User: The target is stage V sporulation protein S from Bacillus subtilis: MEILKVSAKSSPNSVAGALAGVLRERGAAEIQAIGAGALNQAVKAVAIARGFVAPSGVDLICIPAFTDIQIDGEERTAIKLIVEPR

The starting antibody Fv has heavy (HC) and light (LC) chains, each numbered sequentially: VH: EVTLKESGPALVKPTQTLTLTCTFSGFSLSTPGVGAGWIRQPPGKALEWLANIMADDDKDYNPSLKNRLTISKDTSKNQVVLTMTNMDPVDTATYYCARFTPSGYDVWGQGTMVTVSS VL: DIQMTQSPSSLSASVGDRVTITCLASEDVHNILAWYQQKPGKAPKLLIYAASSLDSGVPSRFSGSGSGTDYTLTISSLQPEDFATYYCQQSFFTSITFGGGTKVEIK

Expert: All structures and binding effects here come from predictions, not measurements.

User: Is the LC H30Q mutant a better binder than the starting design?

Expert: Yes, it is predicted to be better. In CDR-L1, histidine rests against target K5. Glutamine keeps that contact and adds a hydrogen bond to the K5 backbone, probably because its flexible amide can reach this strand. The mutant becomes the parent.

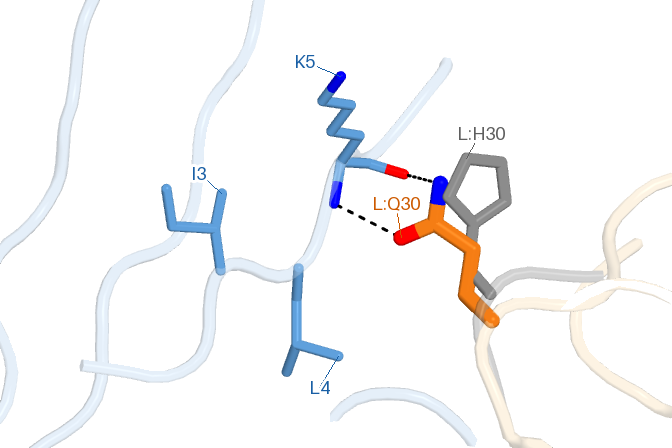
LC H30Q beside target I3, L4 and K5, with the old side chain gray, the new one orange and the target blue. Throughout, dashed lines are the polar contacts of just the one model drawn; the text counts only contacts that most of the models share.

User: Does HC G33H+F100S make the association less stable?

Expert: Yes, the modelled association is less stable, so the parent stays. In CDR-H1, HC G33H trades a backbone hydrogen bond to target N13 for contact with target G51 and F52. In CDR-H3, HC F100S turns packing against N13 into a hydrogen bond. LC Y49 and S53 also lose their bonds to target R24. Either replacement could be responsible.

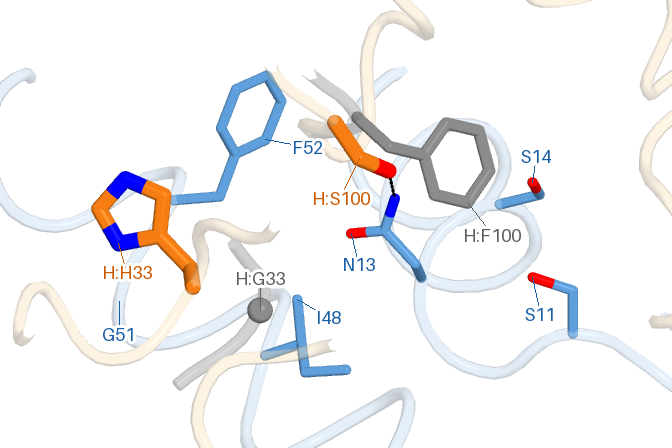
HC G33H+F100S with target N13, G51 and F52.

User: Does HC P102Y+S103R + LC T94A improve binding?

Expert: No, predicted binding is far worse, and the parent is kept. HC P102 sits against target A16 and F52, whereas tyrosine meets G17 and F52. HC S103 grazes F52, but arginine finds no steady partner. In CDR-L3, LC T94A keeps its backbone bond to target K9 but stops touching S11. Contacts with target N13, V15 and R24 also disappear, suggesting a wider disturbance.

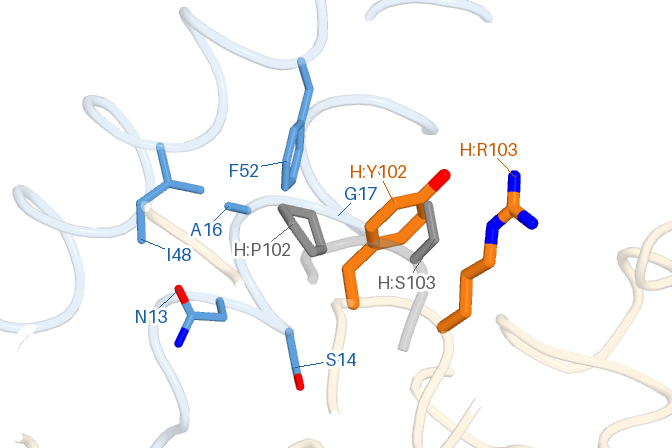
HC P102Y+S103R with target A16, G17 and F52.

User: Does LC F92S help or hurt?

Expert: Neither, by prediction, so it is not adopted. The CDR-L3 phenylalanine lies against target S10 and pairs backbones with S11, while serine only brushes both. A new hydrogen bond from LC S52 to target E25 may offset the loss.

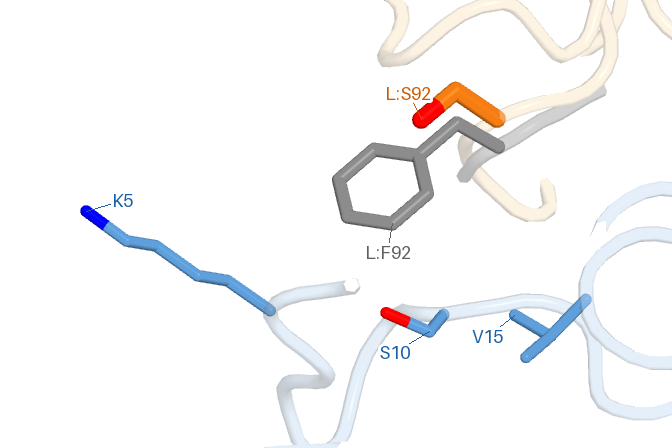
LC F92S with target K5, S10 and V15.

User: Is HC F100H+P102F a better binder than the parent?

Expert: No, it is predicted to be far poorer and is dropped. HC F100H gives up packing on target N13 and hardly reaches S14. HC P102F shifts from target A16 to G17, keeping F52, as tyrosine does. LC E27 gains a salt bridge to target K9, but HC G33 loses its bond to N13 and HC D56 its bridge to K44. A large ring may fit this helical surface less well than compact proline, though neither replacement is isolated.

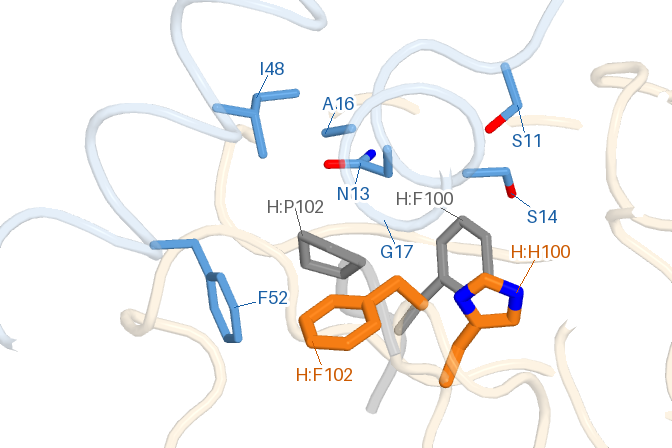
HC F100H+P102F with target N13, A16, G17 and F52.

User: Does LC I32V+T94L destabilize the complex?

Expert: No, the computed association is slightly more stable, making this the new parent. In CDR-L1, the shorter LC V32 keeps target S14 but lets go of V15 and A18. LC L94 retains the backbone bond to target K9 and extends its packing from S11 to K9 and S10. Fuller coverage of that loop may help, but the gain belongs to the pair.

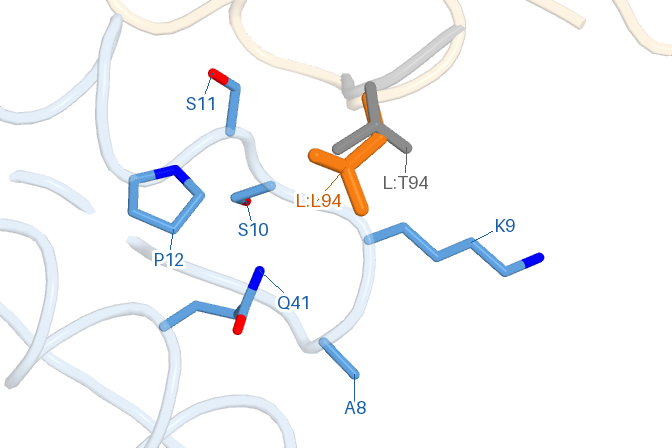
LC T94L with target K9, S10 and S11.

User: Does HC P102S + LC S53Y+F93Q improve binding?

Expert: No, binding is expected to be much worse, so the parent stands. HC S102 keeps proline's contacts and adds a hydrogen bond to the target N13 backbone. In CDR-L2, LC S53Y exchanges a bond to target R24 for bonds to G21 and E25, packing against all three. LC F93Q still touches target K9. Elsewhere, HC M54 leaves N13 and LC S91 loses its backbone bond to target S14. The new polar contacts may not repay the cost of shedding water.

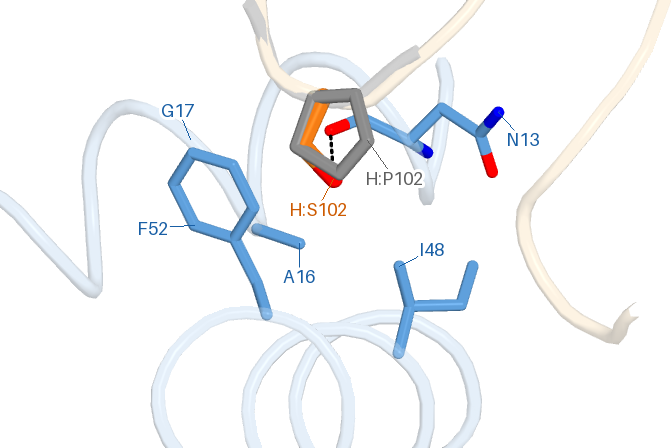
HC P102S with target N13, A16 and F52.

User: Does HC G33S + LC F92K help or hurt?

Expert: It hurts predicted binding badly and is discarded. HC S33 preserves the backbone bond to target N13 and adds contact with I48. LC F92K keeps its pairing with target S11 and bonds to the K5 backbone, but gives up packing on S10 and V15. Since serine is tolerated at LC 92 in an earlier parent, losing the ring seems an incomplete explanation. Positive charge near target K5, or the loss of glycine, may contribute.

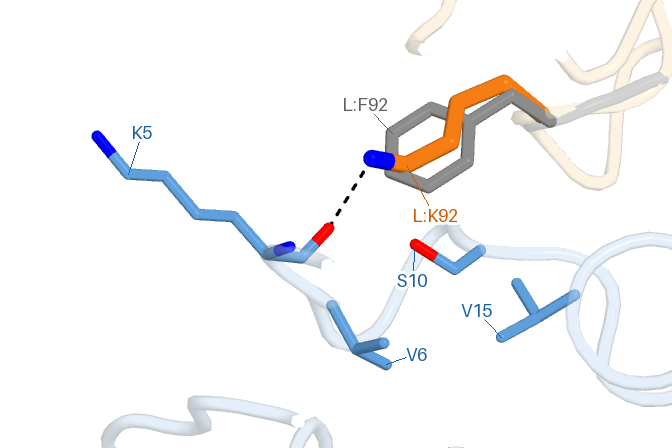
LC F92K with target K5, S10 and V15.

User: Is LC S91Y a better binder than the parent?

Expert: No, it is predicted to be far poorer, and the parent stays. This CDR-L3 serine bonds to target S14 through both backbone and side chain. Tyrosine keeps the backbone bond and substitutes packing for the other. Contacts form elsewhere with target N13 and E25, while others with K44, F52 and R24 break. In this parent, accommodating the ring seems to unsettle the interface.

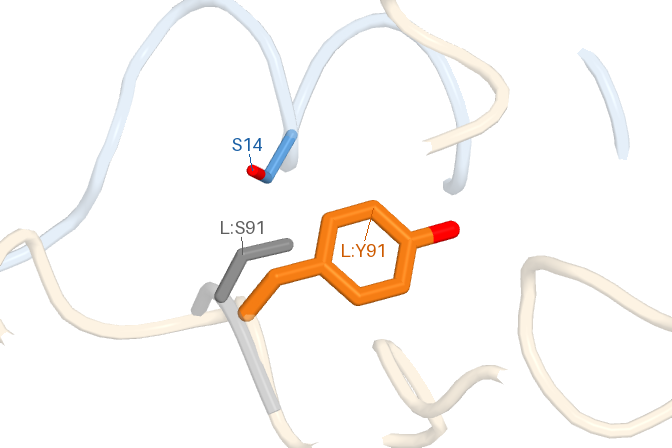
LC S91Y with target S14.

User: Does HC M54F + LC L94T make the association less stable?

Expert: No, modelled stability is about the same, and neither replacement is carried forward. In CDR-H2, phenylalanine rests on target N13 as methionine does. LC T94 keeps the backbone bond to target K9, but its packing shrinks to S11. HC D58 also loses its salt bridge to target K44, with no evident net cost.

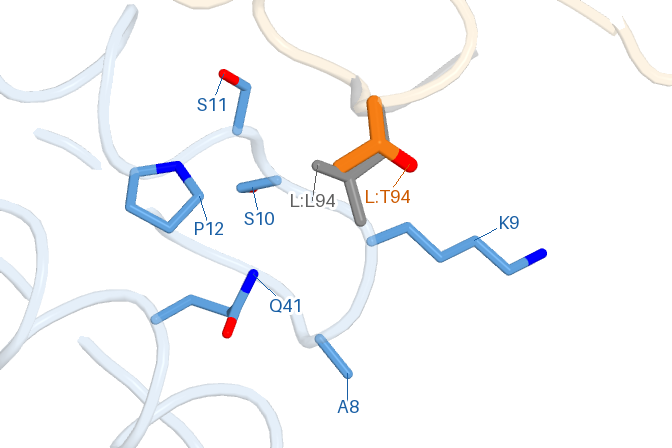
LC L94T with target K9, S10 and S11.

User: Does HC P102Y + LC Q30H+L94A improve binding?

Expert: No, it makes predicted binding far worse, so the parent is retained. In the parent, HC P102 touches target A16 and F52, LC Q30 holds K5, and LC L94 covers K9 through S11. The mutant cannot be placed reliably on the target, so its contacts offer no explanation.

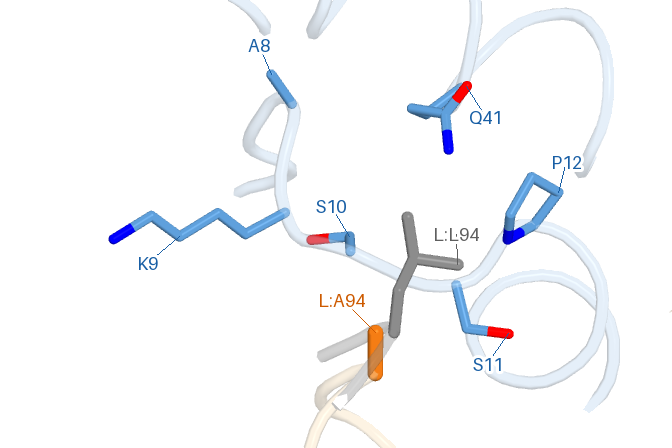
LC L94A with target K9, S10 and S11.

User: Does HC M54F alone help or hurt?

Expert: Neither: predicted binding is about level, and the parent is unchanged. Both hydrophobic side chains lie against target N13. HC D56 and D58 lose their salt bridges to target K44, and LC F93 leaves target K9, which suggests these contacts are dispensable here.

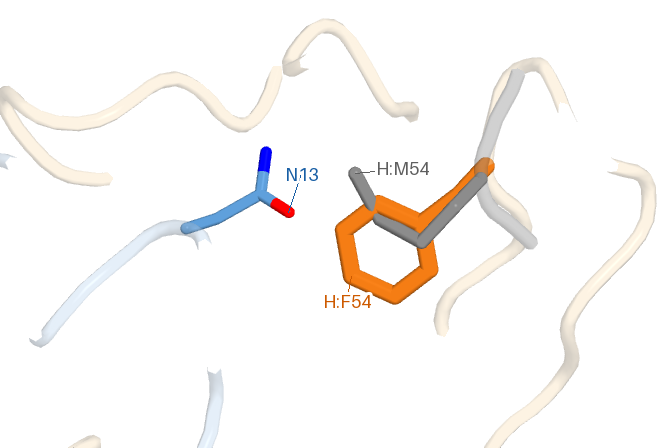
HC M54F with target N13.

User: Is HC T101Y a better binder than the parent?

Expert: No, it is computed to be much poorer and is set aside. The CDR-H3 threonine only skims target N13, while tyrosine reaches F52. Despite new contacts from its loop neighbours, HC G33 loses its bond to N13, HC P102 leaves target A16, and LC V32 leaves target S14. The added bulk probably reseats the loop unfavorably.

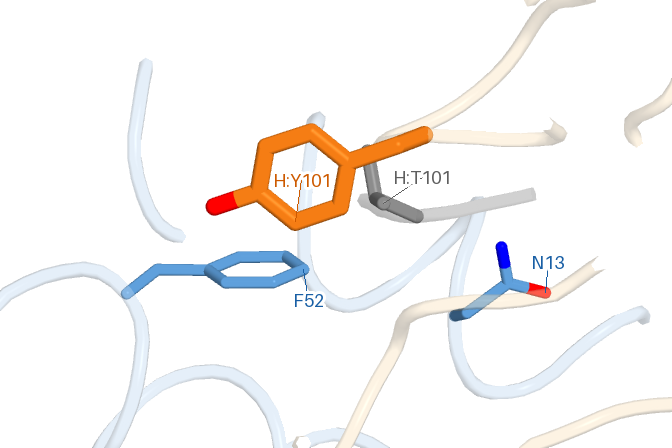
HC T101Y with target N13 and F52.

User: Does HC M54F+S103Y + LC S91Y destabilize the complex?

Expert: No, the predicted association is slightly more stable, and this becomes the parent. HC Y103 packs against target F52, which serine scarcely reaches, and HC F54 stays on target N13. LC Y91 again trades a side-chain bond to target S14 for packing. LC E27 gains a salt bridge to target K9, while some packing on N13, A16 and S14 is lost. Alone, HC M54F is neutral and LC S91Y very harmful, so HC Y103 may compensate, but no mutant isolates it.

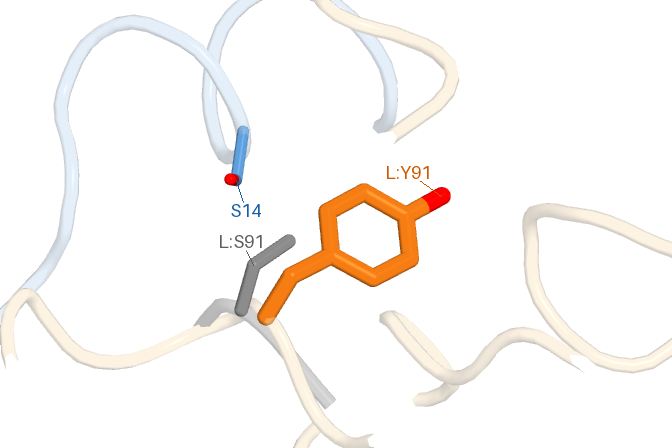
LC S91Y beside target S14.

User: Does HC P102Y + LC Y91S+L94A improve binding?

Expert: No, modelled binding is far worse, and the parent stays. HC Y102 keeps target F52 and adds G17 and a hydrogen bond to R24. LC S91 retains only the backbone bond to target S14, and LC A94 only packing on S11. The binder shifts, forming new contacts but separating HC G33 from target N13 and HC Y103 from F52. Proline may be needed to shape CDR-H3, although the accompanying replacements cloud that inference.

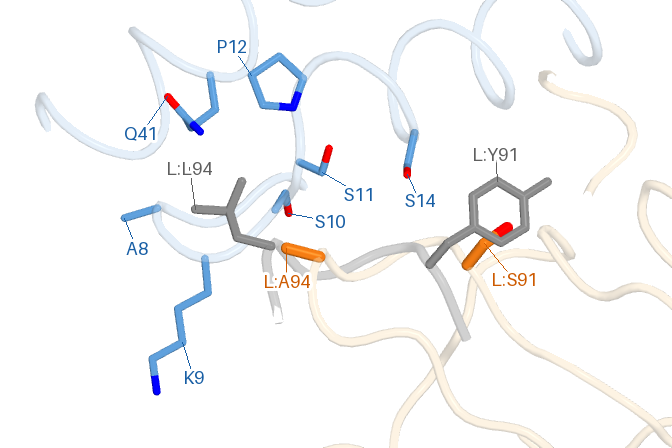
LC Y91S+L94A with target K9, S11 and S14.

User: Does HC D56Y help or hurt?

Expert: It hurts predicted binding and is not kept. This CDR-H2 aspartate is in marginal contact with target K44, and tyrosine has no lasting partner. The HC D58 bridge to K44 breaks, while LC Q30 gains contact with target L4. Removing negative charge near a lysine may matter, but neutral mutants lose that bridge too, so the explanation is incomplete.

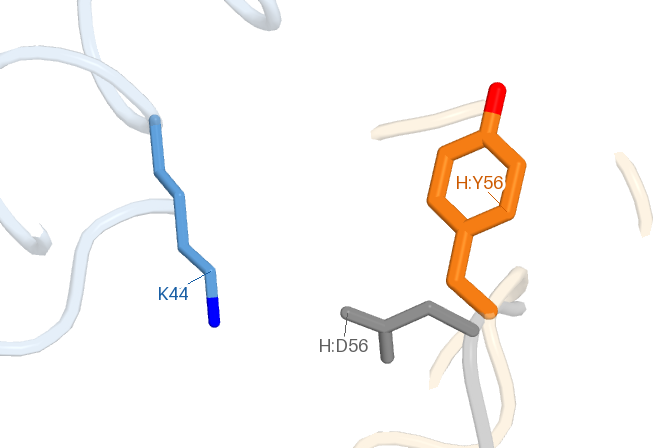
HC D56Y with target K44.

User: Is LC F92S+L94D a better binder than the parent?

Expert: No, it is expected to be far poorer, so the parent remains. LC S92 keeps backbone pairing with target S11 but loses packing on S10 and V15. LC D94 loses leucine's packing and the backbone bond to target K9. Salt bridges to target K9 and K44 break, and contacts around N13 rearrange. Aspartate may be too costly to desolvate against this loop, even beside a lysine.

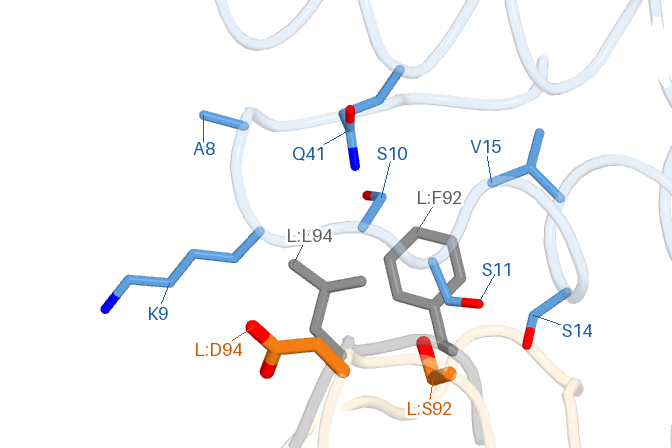
LC F92S+L94D with target K9, S10, S11 and V15.

User: Does HC D60E+Y103K make the association less stable?

Expert: Yes, computed stability falls, and the parent is kept. Neither acid at HC 60, in CDR-H2, steadily touches the target. HC K103 still meets target F52, but a flexible, charged chain plausibly suits that ring less well than tyrosine. Salt bridges to target K9 and K44 also vanish, though some packing returns on N13, A16 and S14. The two replacements' effects cannot be separated.

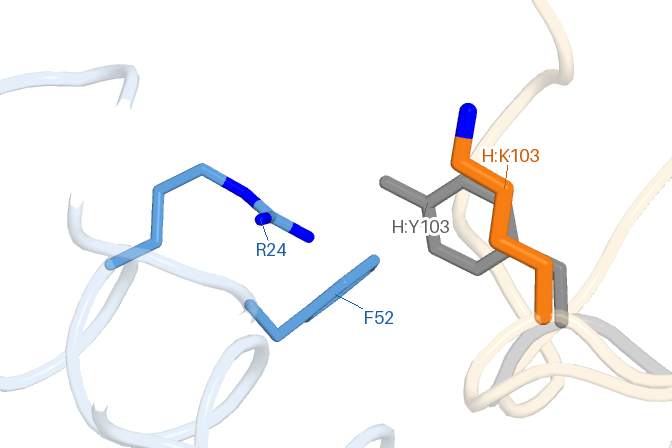
HC Y103K with target R24 and F52.

User: Which design is best overall?

Expert: HC M54F+S103Y + LC H30Q+I32V+S91Y+T94L, which is predicted to bind far better than the start: VH: EVTLKESGPALVKPTQTLTLTCTFSGFSLSTPGVGAGWIRQPPGKALEWLANIFADDDKDYNPSLKNRLTISKDTSKNQVVLTMTNMDPVDTATYYCARFTPYGYDVWGQGTMVTVSS VL: DIQMTQSPSSLSASVGDRVTITCLASEDVQNVLAWYQQKPGKAPKLLIYAASSLDSGVPSRFSGSGSGTDYTLTISSLQPEDFATYYCQQYFFLSITFGGGTKVEIK

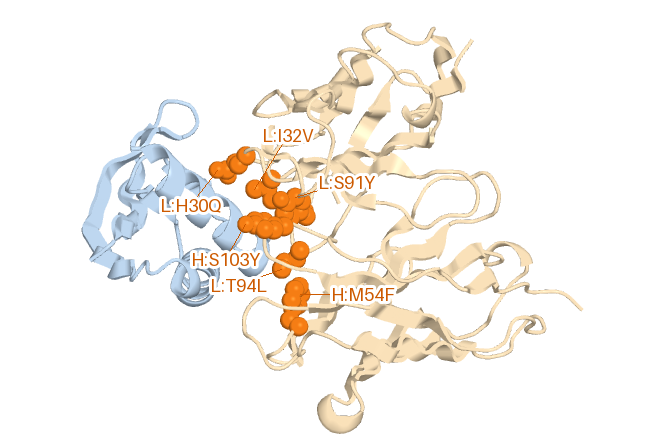
The final complex, with the target pale blue, the binder pale orange and side chains differing from the start as orange spheres.

User: What does this target want from a binder?

Expert: The predictions favor backbone hydrogen bonds supported by uncharged packing. Glutamine at LC 30, bonding to the target K5 backbone, is the only gain traced to a single replacement. CDR-L3 holds target K9, S11 and S14 through its backbone, with leucine or threonine suiting LC 94 and phenylalanine suiting LC 92. Tyrosine at LC 91 is favored only alongside HC F54 and Y103.

On the heavy chain, the favored arrangement has HC G33 and either methionine or phenylalanine at HC 54 against target N13, HC P102 and Y103 against target F52, and aspartates near target K44.

The predictions argue against tyrosine at HC 56 or HC 101. They also disfavor replacing HC G33, F100 or P102, lysine at LC 92, alanine or aspartate at LC 94, and positive charge at HC 103, though that evidence comes only from combined replacements.